Engineering an antibody Fv against a bacterial RidA family protein

Target, a bacterial RidA family protein: MPASPFPHIYNTDQAPKAIGPYSQAAAAGDLLFISGQLPIDPQTGEFASGGIEERSRQCLNNVTAIAQAAETDLSRAVKVNIYLTDMGNFERVNRVYAEYFAGEPPARLAIQVAGLPKNADIEIEAVISL

Starting Fv: VH: EVQLVESGGGLVQPGGSLRLSCAASGFKIPLDRMHWVRQAPGKGLEWVASIYALIKKTYYADSVKGRFTISADTSKNTAYLQMNSLRAEDTAVYYCARKEVGSRSRAFAYWGQGTLVTVSS VL: DIQMTQSPSSLSASVGDRVTITCRASQSIYNELAWYQQKPGKAPKLLIYSATSLQSGVPSRFSGSRSGTDFTLTISSLQPEDFATYYCQQSLSLPYTFGQGTKVEIK

Folding the sequences together gives this model.
């Protein structure tokens, strides 16, 4: 008997393209798993300029674009992980984050890490209900 | 306060064109999907088109595919419905609608007051 | 496409009556069902979302319930301002589809 279909893979050119052995997102059952988003503007390929607020917004916009490609959005998020290289930025990041999660927010992790790809100062990943 | 205001309806002959606008305030269009729903006189509600403005992904009812184009201008916080090759059966009040801000439900919490399109010879 | 079959198409009732309107989905839509009220010349107004949840500002005499693919809107004690047409809508997937409507007339 053949196994169930392999998880659906989603992508959009409104978020940074996958440049390695990963997908922007994959769904299994009713859950969409979105790869960690760096603060890269998908149109320029560069980090969003300015401060941590602009980079946080870019990460969240990238997550949002990928979610919308799967016909869902951040209001259906169940878990969000925030990775920072400097926890001193947390309150500034949290203010931007609050703009994207009105209503009942998802479960969350926010931690300081030793480093992120491309020397980014923030990375955000999410699990979202379809 | 969230508001949706439609405009651009009117009388047009079969085969003609109209462009409807839905001006939004109290929220930003790119973070959510915008919808057009129509209601023929004395009839029920029919979903027509939707757009995710951020990724420019569009969806259409079979009855309007190829004739209608939904779009958005995020700088003006406005969605549009370009209606071409209009037919008598397109006569309806056209509403724009969207879900509640931050809600997990996709139900339409916000509606404009509608704009009437009449297609008649 | 998901078909929504709504009944009855119309009904008349007296102030104070309990009114029940039903809606059946052609396939499972889980709890992704909304109820709307529409008065003549006005846009629809959301009453119930997610099958059973009351929209903010809607009187508590309105309630929704689900049994499998069968959904019910109940008005526990009909008021004069409840004269309207009621629509169900599946909100699971595009194309979103609506029931045909139920016109409620006050005797």
């Amino acid at each position: 008997m053949p196994a169930s279909p392999f998880p659906h893979i989603y992508n959009t050119d409104q978020a940074p393209k996958a440049i390695g052995p990963y997908s922007q997102a994959a769904a299994a059952g009713d859950l969409l798993f979105i790869s960690g988003q760096l603060p890269i503007d998908p149109q320029t390929g560069e980090f969003a300029s300015g401060g941590i607020e602009e980079r946080s917004r870019q990460c969240l916009n990238n997550v949002t674009a990928i979610a919308q490609a799967a016909e869902t959005d951040l209001s259906r998020a169940v878990k969000v992980n925030i990775y920072l290289t400097d926890m001193g930025n947390f309150e500034r990041v949290n203010r931007v984050y609050a703009e994207y999660f009105a209503g009942e927010p998802p479960a969350r992790l926010a931690i300081q890490v030793a480093g992120l790809p491309k020397n980014a100062d923030i990375e955000i990943e999410a699990v979202i209900s379809l | 306060e969230v508001q949706l205001v439609e405009s651009g309806g009117g009388l047009v002959q079969p085969g003609g064109s109209l462009r409807l606008s839905c001006a939004a305030s109290g929220f930003k269009i790119p973070l959510d999907r915008m919808h057009w729903v129509r209601q023929a006189p004395g009839k029920g509600l029919e979903w027509v088109a939707s757009i995710y403005a951020l990724i420019k992904k569009t969806y259409y009812a079979d009855s309007v595919k190829g004739r209608f184009t939904i779009s958005a201008d995020t700088s003006k916080n406005t969605a549009y419905l370009q209606m071409n090759s209009l037919r008598a059966e397109d006569t309806a009040v056209y509403y724009c609608a969207r879900k509640e801000v931050g809600s997990r439900s996709r139900a339409f919490a916000y509606w404009g007051q509608g704009t009437l399109v009449t297609v008649s010879s | 496409d998901i078909q929504m079959t709504q009944s009855p198409s119309s009904l008349s009732a007296s102030v104070g009556d309990r009114v029940t309107i039903t809606c059946r989905a052609s396939q499972s839509i889980y709890n992704e069902l909304a109820w709307y009220q529409q008065k003549p010349g006005k846009a629809p107004k959301l009453l119930i979302y997610s099958a059973t949840s009351l929209q903010s500002g809607v009187p508590s005499r309105f309630s929704g319930s689900r049994s499998g693919t069968d959904f019910t809107l109940t008005i526990s004690s009909l008021q004069p301002e409840d004269f309207a047409t009621y629509y169900c809508q599946q909100s699971l997937s595009l194309p979103y589809t609506f029931g045909q409507g139920t016109k409620v007339e006050i005797k």

Residues are numbered sequentially along each chain. Antibody residues are marked VH or VL, and unmarked residues belong to the target. All structures and outcomes were computed, not measured, with changes in binding reflecting how a prediction model rated each interface.

The site centred on a helix bearing Thr64, Ala65 and Gln68, and the polar loop from Glu71 to Arg76. VH Tyr52, VH Leu54 and VH Ile55 covered the helix, while VH Leu31 reached Tyr100. CDR-H3 lay along the loop, and VL Glu32 formed a salt bridge with Arg76.

1. VH I29F ranked worse than the starting design, which remained the running best. The isoleucine had made no stable target contact, and the variant could not be placed reliably, so the contacts offered no explanation.

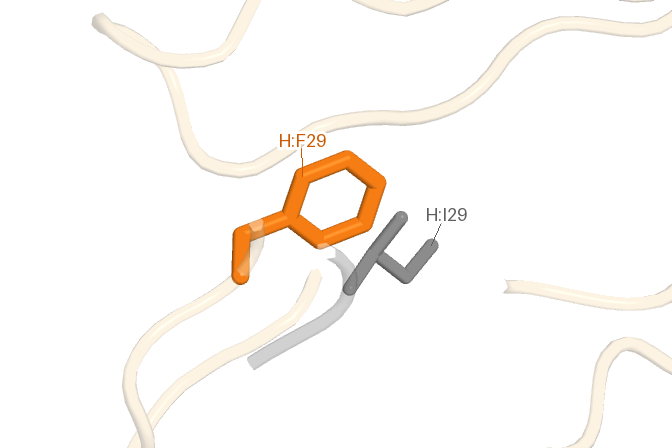
VH I29F, with the old side chain gray and the new one orange; target residues, blue in the close-ups, are too distant to appear here. The close-ups each come from a single predicted structure, whose polar contacts are dashed; the text follows the consensus of the predictions, so the two can differ.

2. VH F108L with VL Y30R improved predicted binding, and both were kept. VH position 108 made no steady contact with either side chain. VL Tyr30 had made none either, but the arginine packed against Asp30, formed a salt bridge with it and hydrogen-bonded to the Leu130 backbone. These gains plausibly outweighed repulsion from nearby Arg76, although the step did not separate the two replacements.

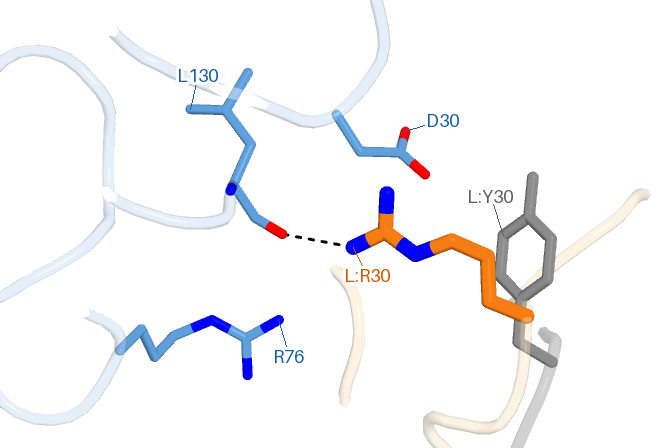
VL Y30R beside target Asp30, Arg76 and Leu130.

3. VH R106W ranked worse and was set aside. The arginine had bonded to the Glu71 backbone and rested against Arg76 despite their like charges. Tryptophan lay against Thr72, Asp73 and Arg76 and hydrogen-bonded to Ser75. Although other contacts appeared, VH Lys99 and VH Ser103 lost hydrogen bonds to Ser75, as did VH Arg104 to Arg76. In this background, fitting the ring may have cost its neighbours too much.

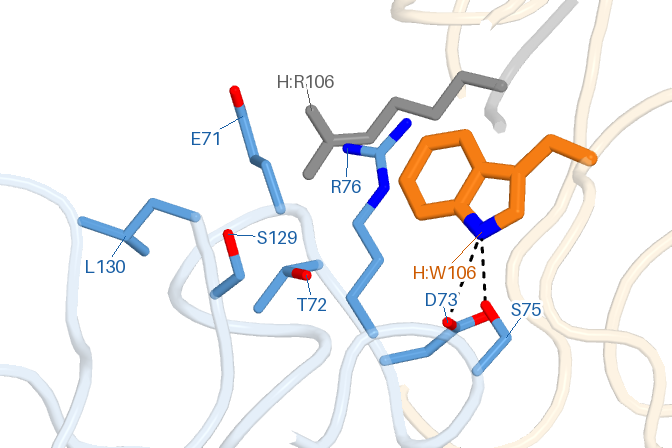
VH R106W with target Glu71, Thr72, Asp73, Ser75 and Arg76.

4. VH P30N ranked better and joined the running best. The proline had by then no steady contact, and asparagine only grazed Gln68. However, the adjacent VH Leu31 gained a backbone hydrogen bond to Gln68, while VH Leu54 left Thr64. Removing proline's rigid ring probably let CDR-H1 present its backbone more favourably.

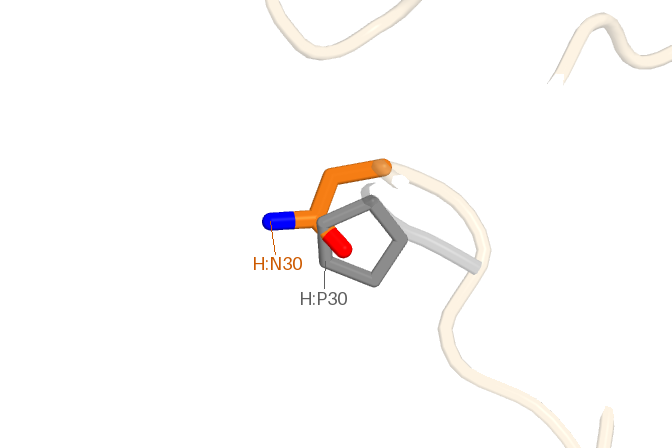
VH P30N, with no target residue near enough to draw.

5. With VH I55M, predicted binding was reduced, so isoleucine stayed. Its branched side chain had fitted against Gln14, Ala65, Gln68 and Ala69, whereas methionine lay along Asn61, Thr64 and Ala65. New contacts formed elsewhere, but the bond from VH Leu31 to Gln68 disappeared, as did packing of VH Leu54 against Ala65. The longer, flexible chain appeared to shift the fit along the helix.

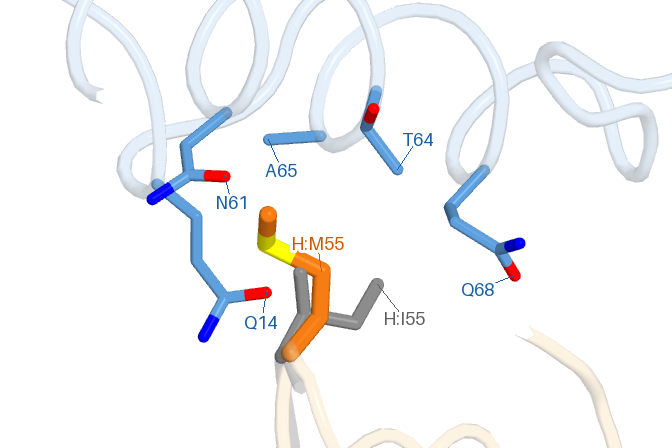
VH I55M, with the old binder laid onto the new pose, near target Gln14, Asn61, Thr64, Ala65 and Gln68.

6. The pair VH R33Q and VH R106K ranked worse and was dropped. Glutamine lost the marginal contact of VH Arg33 with Glu71. Lysine preserved the hydrogen bond to the Glu71 backbone but, lacking arginine's flat guanidinium group, no longer lay against Arg76. Either replacement could have been responsible.

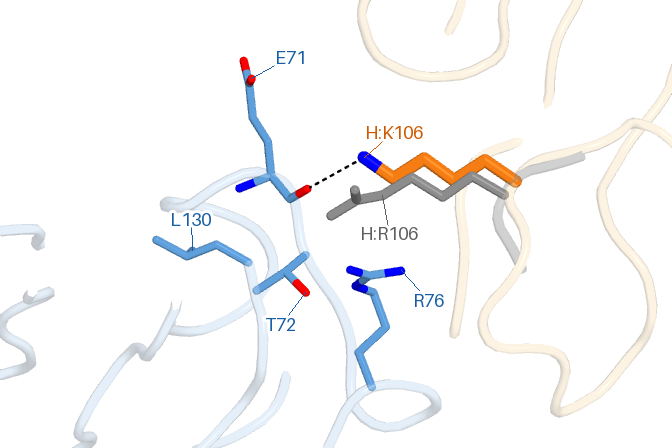
VH R106K with target Glu71, Thr72, Arg76 and Leu130.

7. VL S93L reduced predicted binding and was not kept. Neither side chain contacted the target consistently, but VH Lys99 lost a salt bridge with Asp73. The effect may have been indirect, by a route the contacts did not reveal.

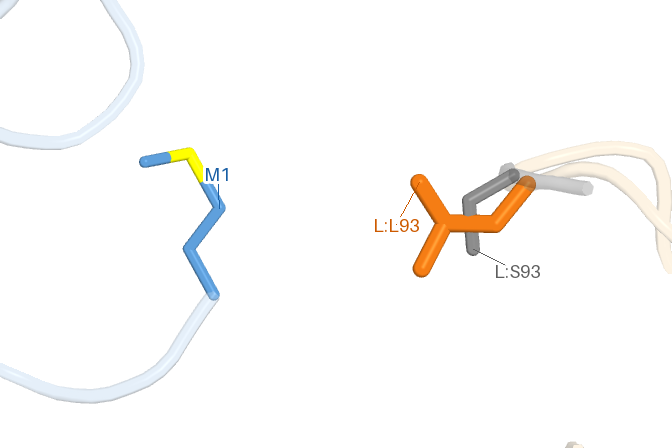
VL S93L near target Met1.

8. VH Y52W ranked worse, leaving tyrosine in place. Tyrosine had packed against Gln68 and Glu71 and bonded to the Glu71 backbone. Tryptophan kept that packing, hydrogen-bonded to Glu71 and also reached Asp73. Meanwhile, VH Lys99 lost its salt bridge with Asp73, and VL Arg30 its packing against Asp30. The larger ring seemed to gain contact at other residues' expense.

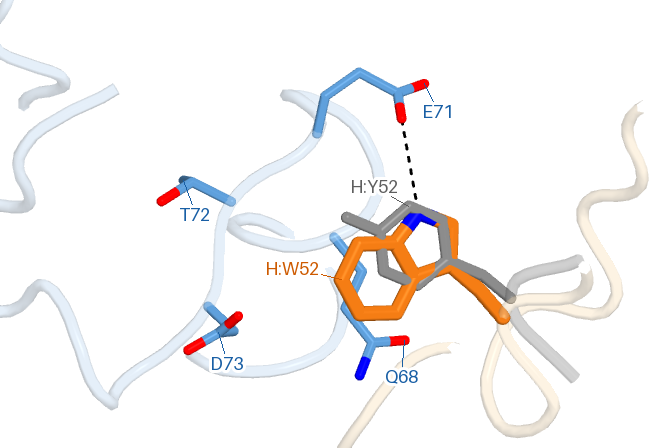
VH Y52W with target Gln68, Glu71, Thr72 and Asp73.

9. Together, VH Y52F, VH L54I and VH R104N ranked far worse and were discarded. They removed the tyrosine hydroxyl near Glu71, altered the branching against Ala65 and Gln68, and shortened an arginine that had bonded to the Glu104 and Pro105 backbones. No dependable pose emerged, so the new contacts were unknown, as was each replacement's share of the loss.

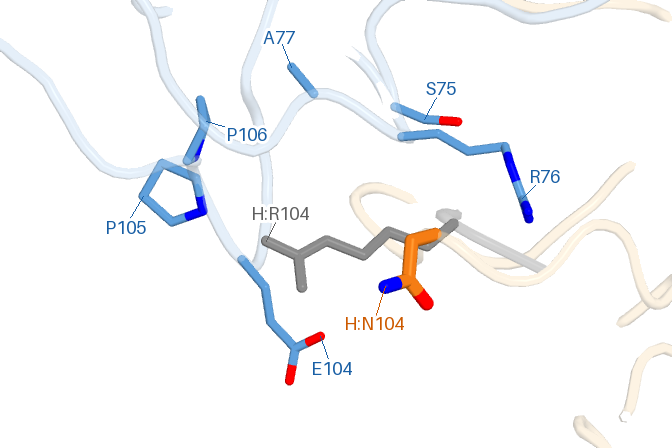
VH R104N with target Ser75, Arg76, Ala77, Glu104 and Pro105.

10. Predicted binding was reduced by VH I55V, and the running best stood. Valine, one carbon smaller, still touched Ala65 and Gln68 but missed Gln14 and Ala69. Taken with step 5, this suggested that both the reach and the shape of isoleucine mattered.

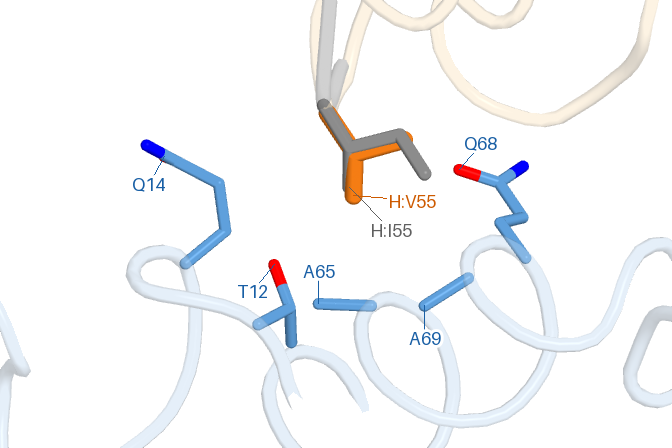
VH I55V with target Thr12, Gln14, Ala65, Gln68 and Ala69.

11. VH R33H ranked far worse and was rejected. Arginine had only brushed Glu71, and histidine made no steady contact, a difference that hardly explained so large a fall. VH Leu54 also lost packing against Gln68, VH Lys57 its bond to the Ala69 backbone, and VL Arg30 its packing against Asp30. The arginine may have supported neighbouring loops or complemented the acidic surface nearby.

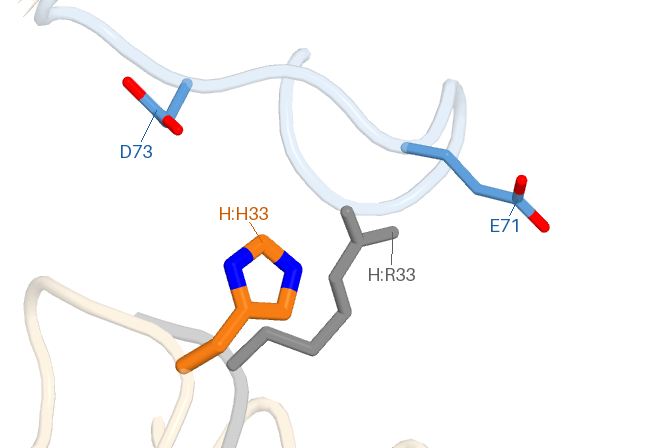
VH R33H near target Glu71 and Asp73.

12. VH Y52T greatly reduced predicted binding and was also discarded. Threonine still touched Gln68 but lost both the packing and the backbone bond at Glu71. A new salt bridge from VH Lys57 to Glu71 evidently did not compensate. With step 8, this suggested that tyrosine was well sized to span helix and loop.

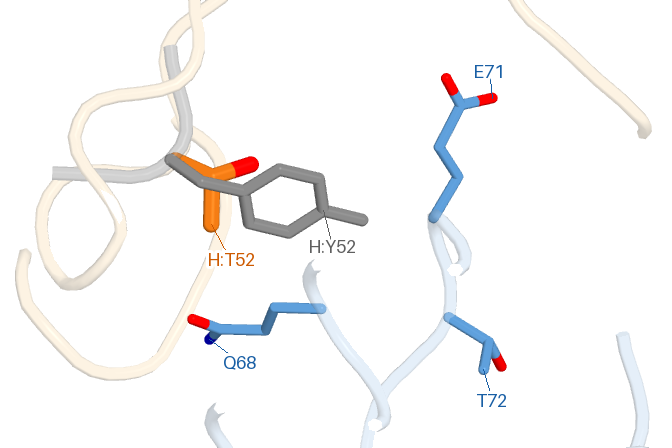
VH Y52T with target Gln68, Glu71 and Thr72.

13. VL R30K ranked better and was carried forward. Lysine kept the salt bridge with Asp30 while giving up the packing there and the bond to Leu130. It also removed the close approach of like charges at Arg76, a plausible source of the gain. Elsewhere, VH Asn30 gained a backbone hydrogen bond to Gln68 and VH Leu31 settled against Tyr100, although contacts with Ala69 were lost.

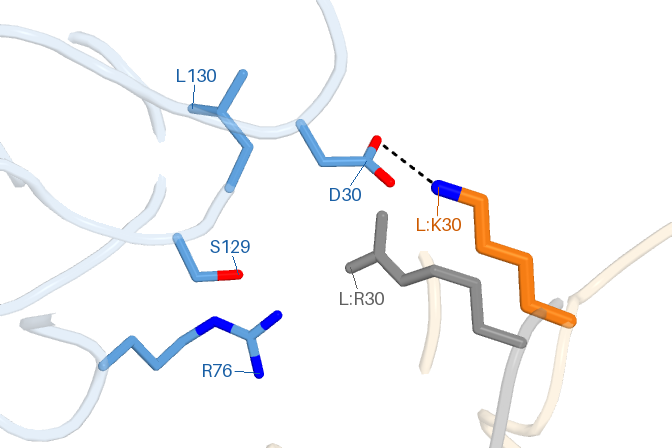
VL R30K with target Asp30, Arg76, Ser129 and Leu130.

14. The combination of VH I29F, VH K56G and VH R106W improved predicted binding and became the running best. VH positions 29 and 56 made no steady contact before or after. Tryptophan gave up arginine's bond to Glu71 but removed a positive charge beside Arg76, covered Thr72, Asp73 and Arg76, and hydrogen-bonded to Asp73 and Ser75. VH Lys28 gained a salt bridge with Glu99, and VH Tyr52 a bond to the Thr72 backbone, while VH Tyr59 left Glu71. Two of these replacements had ranked worse singly, in steps 1 and 3. Glycine's flexibility may have helped accommodate them, but the background had also changed, so no single replacement could be credited.

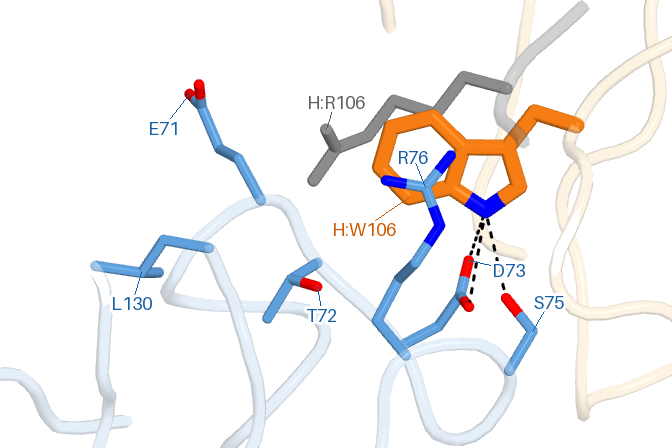
VH R106W among target Glu71, Thr72, Asp73, Ser75, Arg76 and Leu130.

15. VH N30T with VL E32Y ranked far worse, and neither was kept. Threonine merely grazed Gln68, where asparagine had made a backbone hydrogen bond. Tyrosine rested against Arg76 but could not reproduce glutamate's salt bridge. Losing that charge pair was a likely cost, though it was not tested alone.

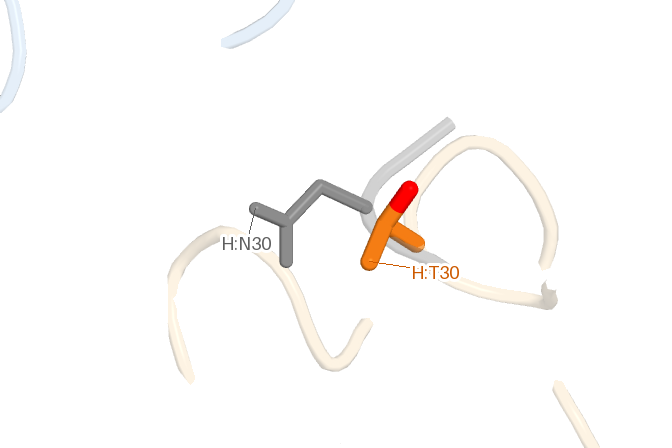
VH N30T, with no target residue within drawing distance.

16. Predicted binding was sharply reduced by VH K28H, VH L31D and VH R104D, which were dropped. The original residues had paired with Glu99, covered Tyr100 and lain against Glu104, respectively. The variant had no reliable placement on the target. Removing positive charges and adding carboxylates near acidic and aromatic surfaces was probably unfavourable, but the individual effects remained unresolved.

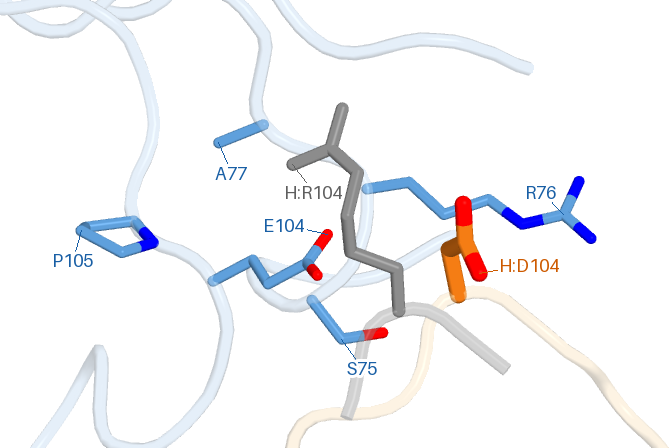
VH R104D with target Ser75, Arg76, Ala77, Glu104 and Pro105.

The best design overall came from step 14 and ranked far better than the start, with a confidently predicted interface. It carried I29F, P30N, K56G, R106W and F108L in VH, and Y30K in VL.

Final Fv: VH: EVQLVESGGGLVQPGGSLRLSCAASGFKFNLDRMHWVRQAPGKGLEWVASIYALIGKTYYADSVKGRFTISADTSKNTAYLQMNSLRAEDTAVYYCARKEVGSRSWALAYWGQGTLVTVSS VL: DIQMTQSPSSLSASVGDRVTITCRASQSIKNELAWYQQKPGKAPKLLIYSATSLQSGVPSRFSGSRSGTDFTLTISSLQPEDFATYYCQQSLSLPYTFGQGTKVEIK

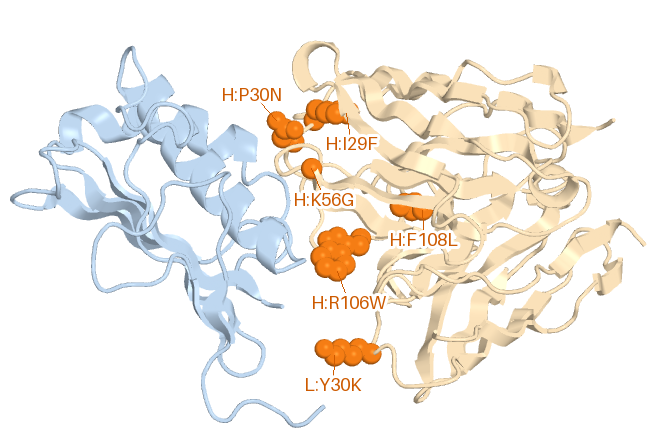
The whole final complex, with the target pale blue, the binder pale orange and side chains that differ from the start as orange spheres.

At the target's helix, the predictions favoured closely fitted side chains: VH Tyr52 spanning Gln68 and the adjoining loop, with VH Leu54 and VH Ile55 around Ala65. Beside them, VH Asn30 and VH Leu31 offered backbone hydrogen bonds to Gln68, and the leucine covered Tyr100. Along the loop, they favoured hydrogen bonds from VH Arg104 and the broad ring of VH Trp106, the latter only alongside its accompanying replacements.

The favoured design also matched charges, pairing VL Glu32 with Arg76, VL Lys30 with Asp30, VH Lys28 with Glu99 and VH Lys57 with Glu71. The predictions argued against resizing VH Tyr52, reshaping VH Ile55, or replacing VH Arg33 or VL Ser93 merely because they made little contact. Combinations that removed the charge of VL Glu32 or put acids at VH positions 31 and 104 were strongly disfavoured.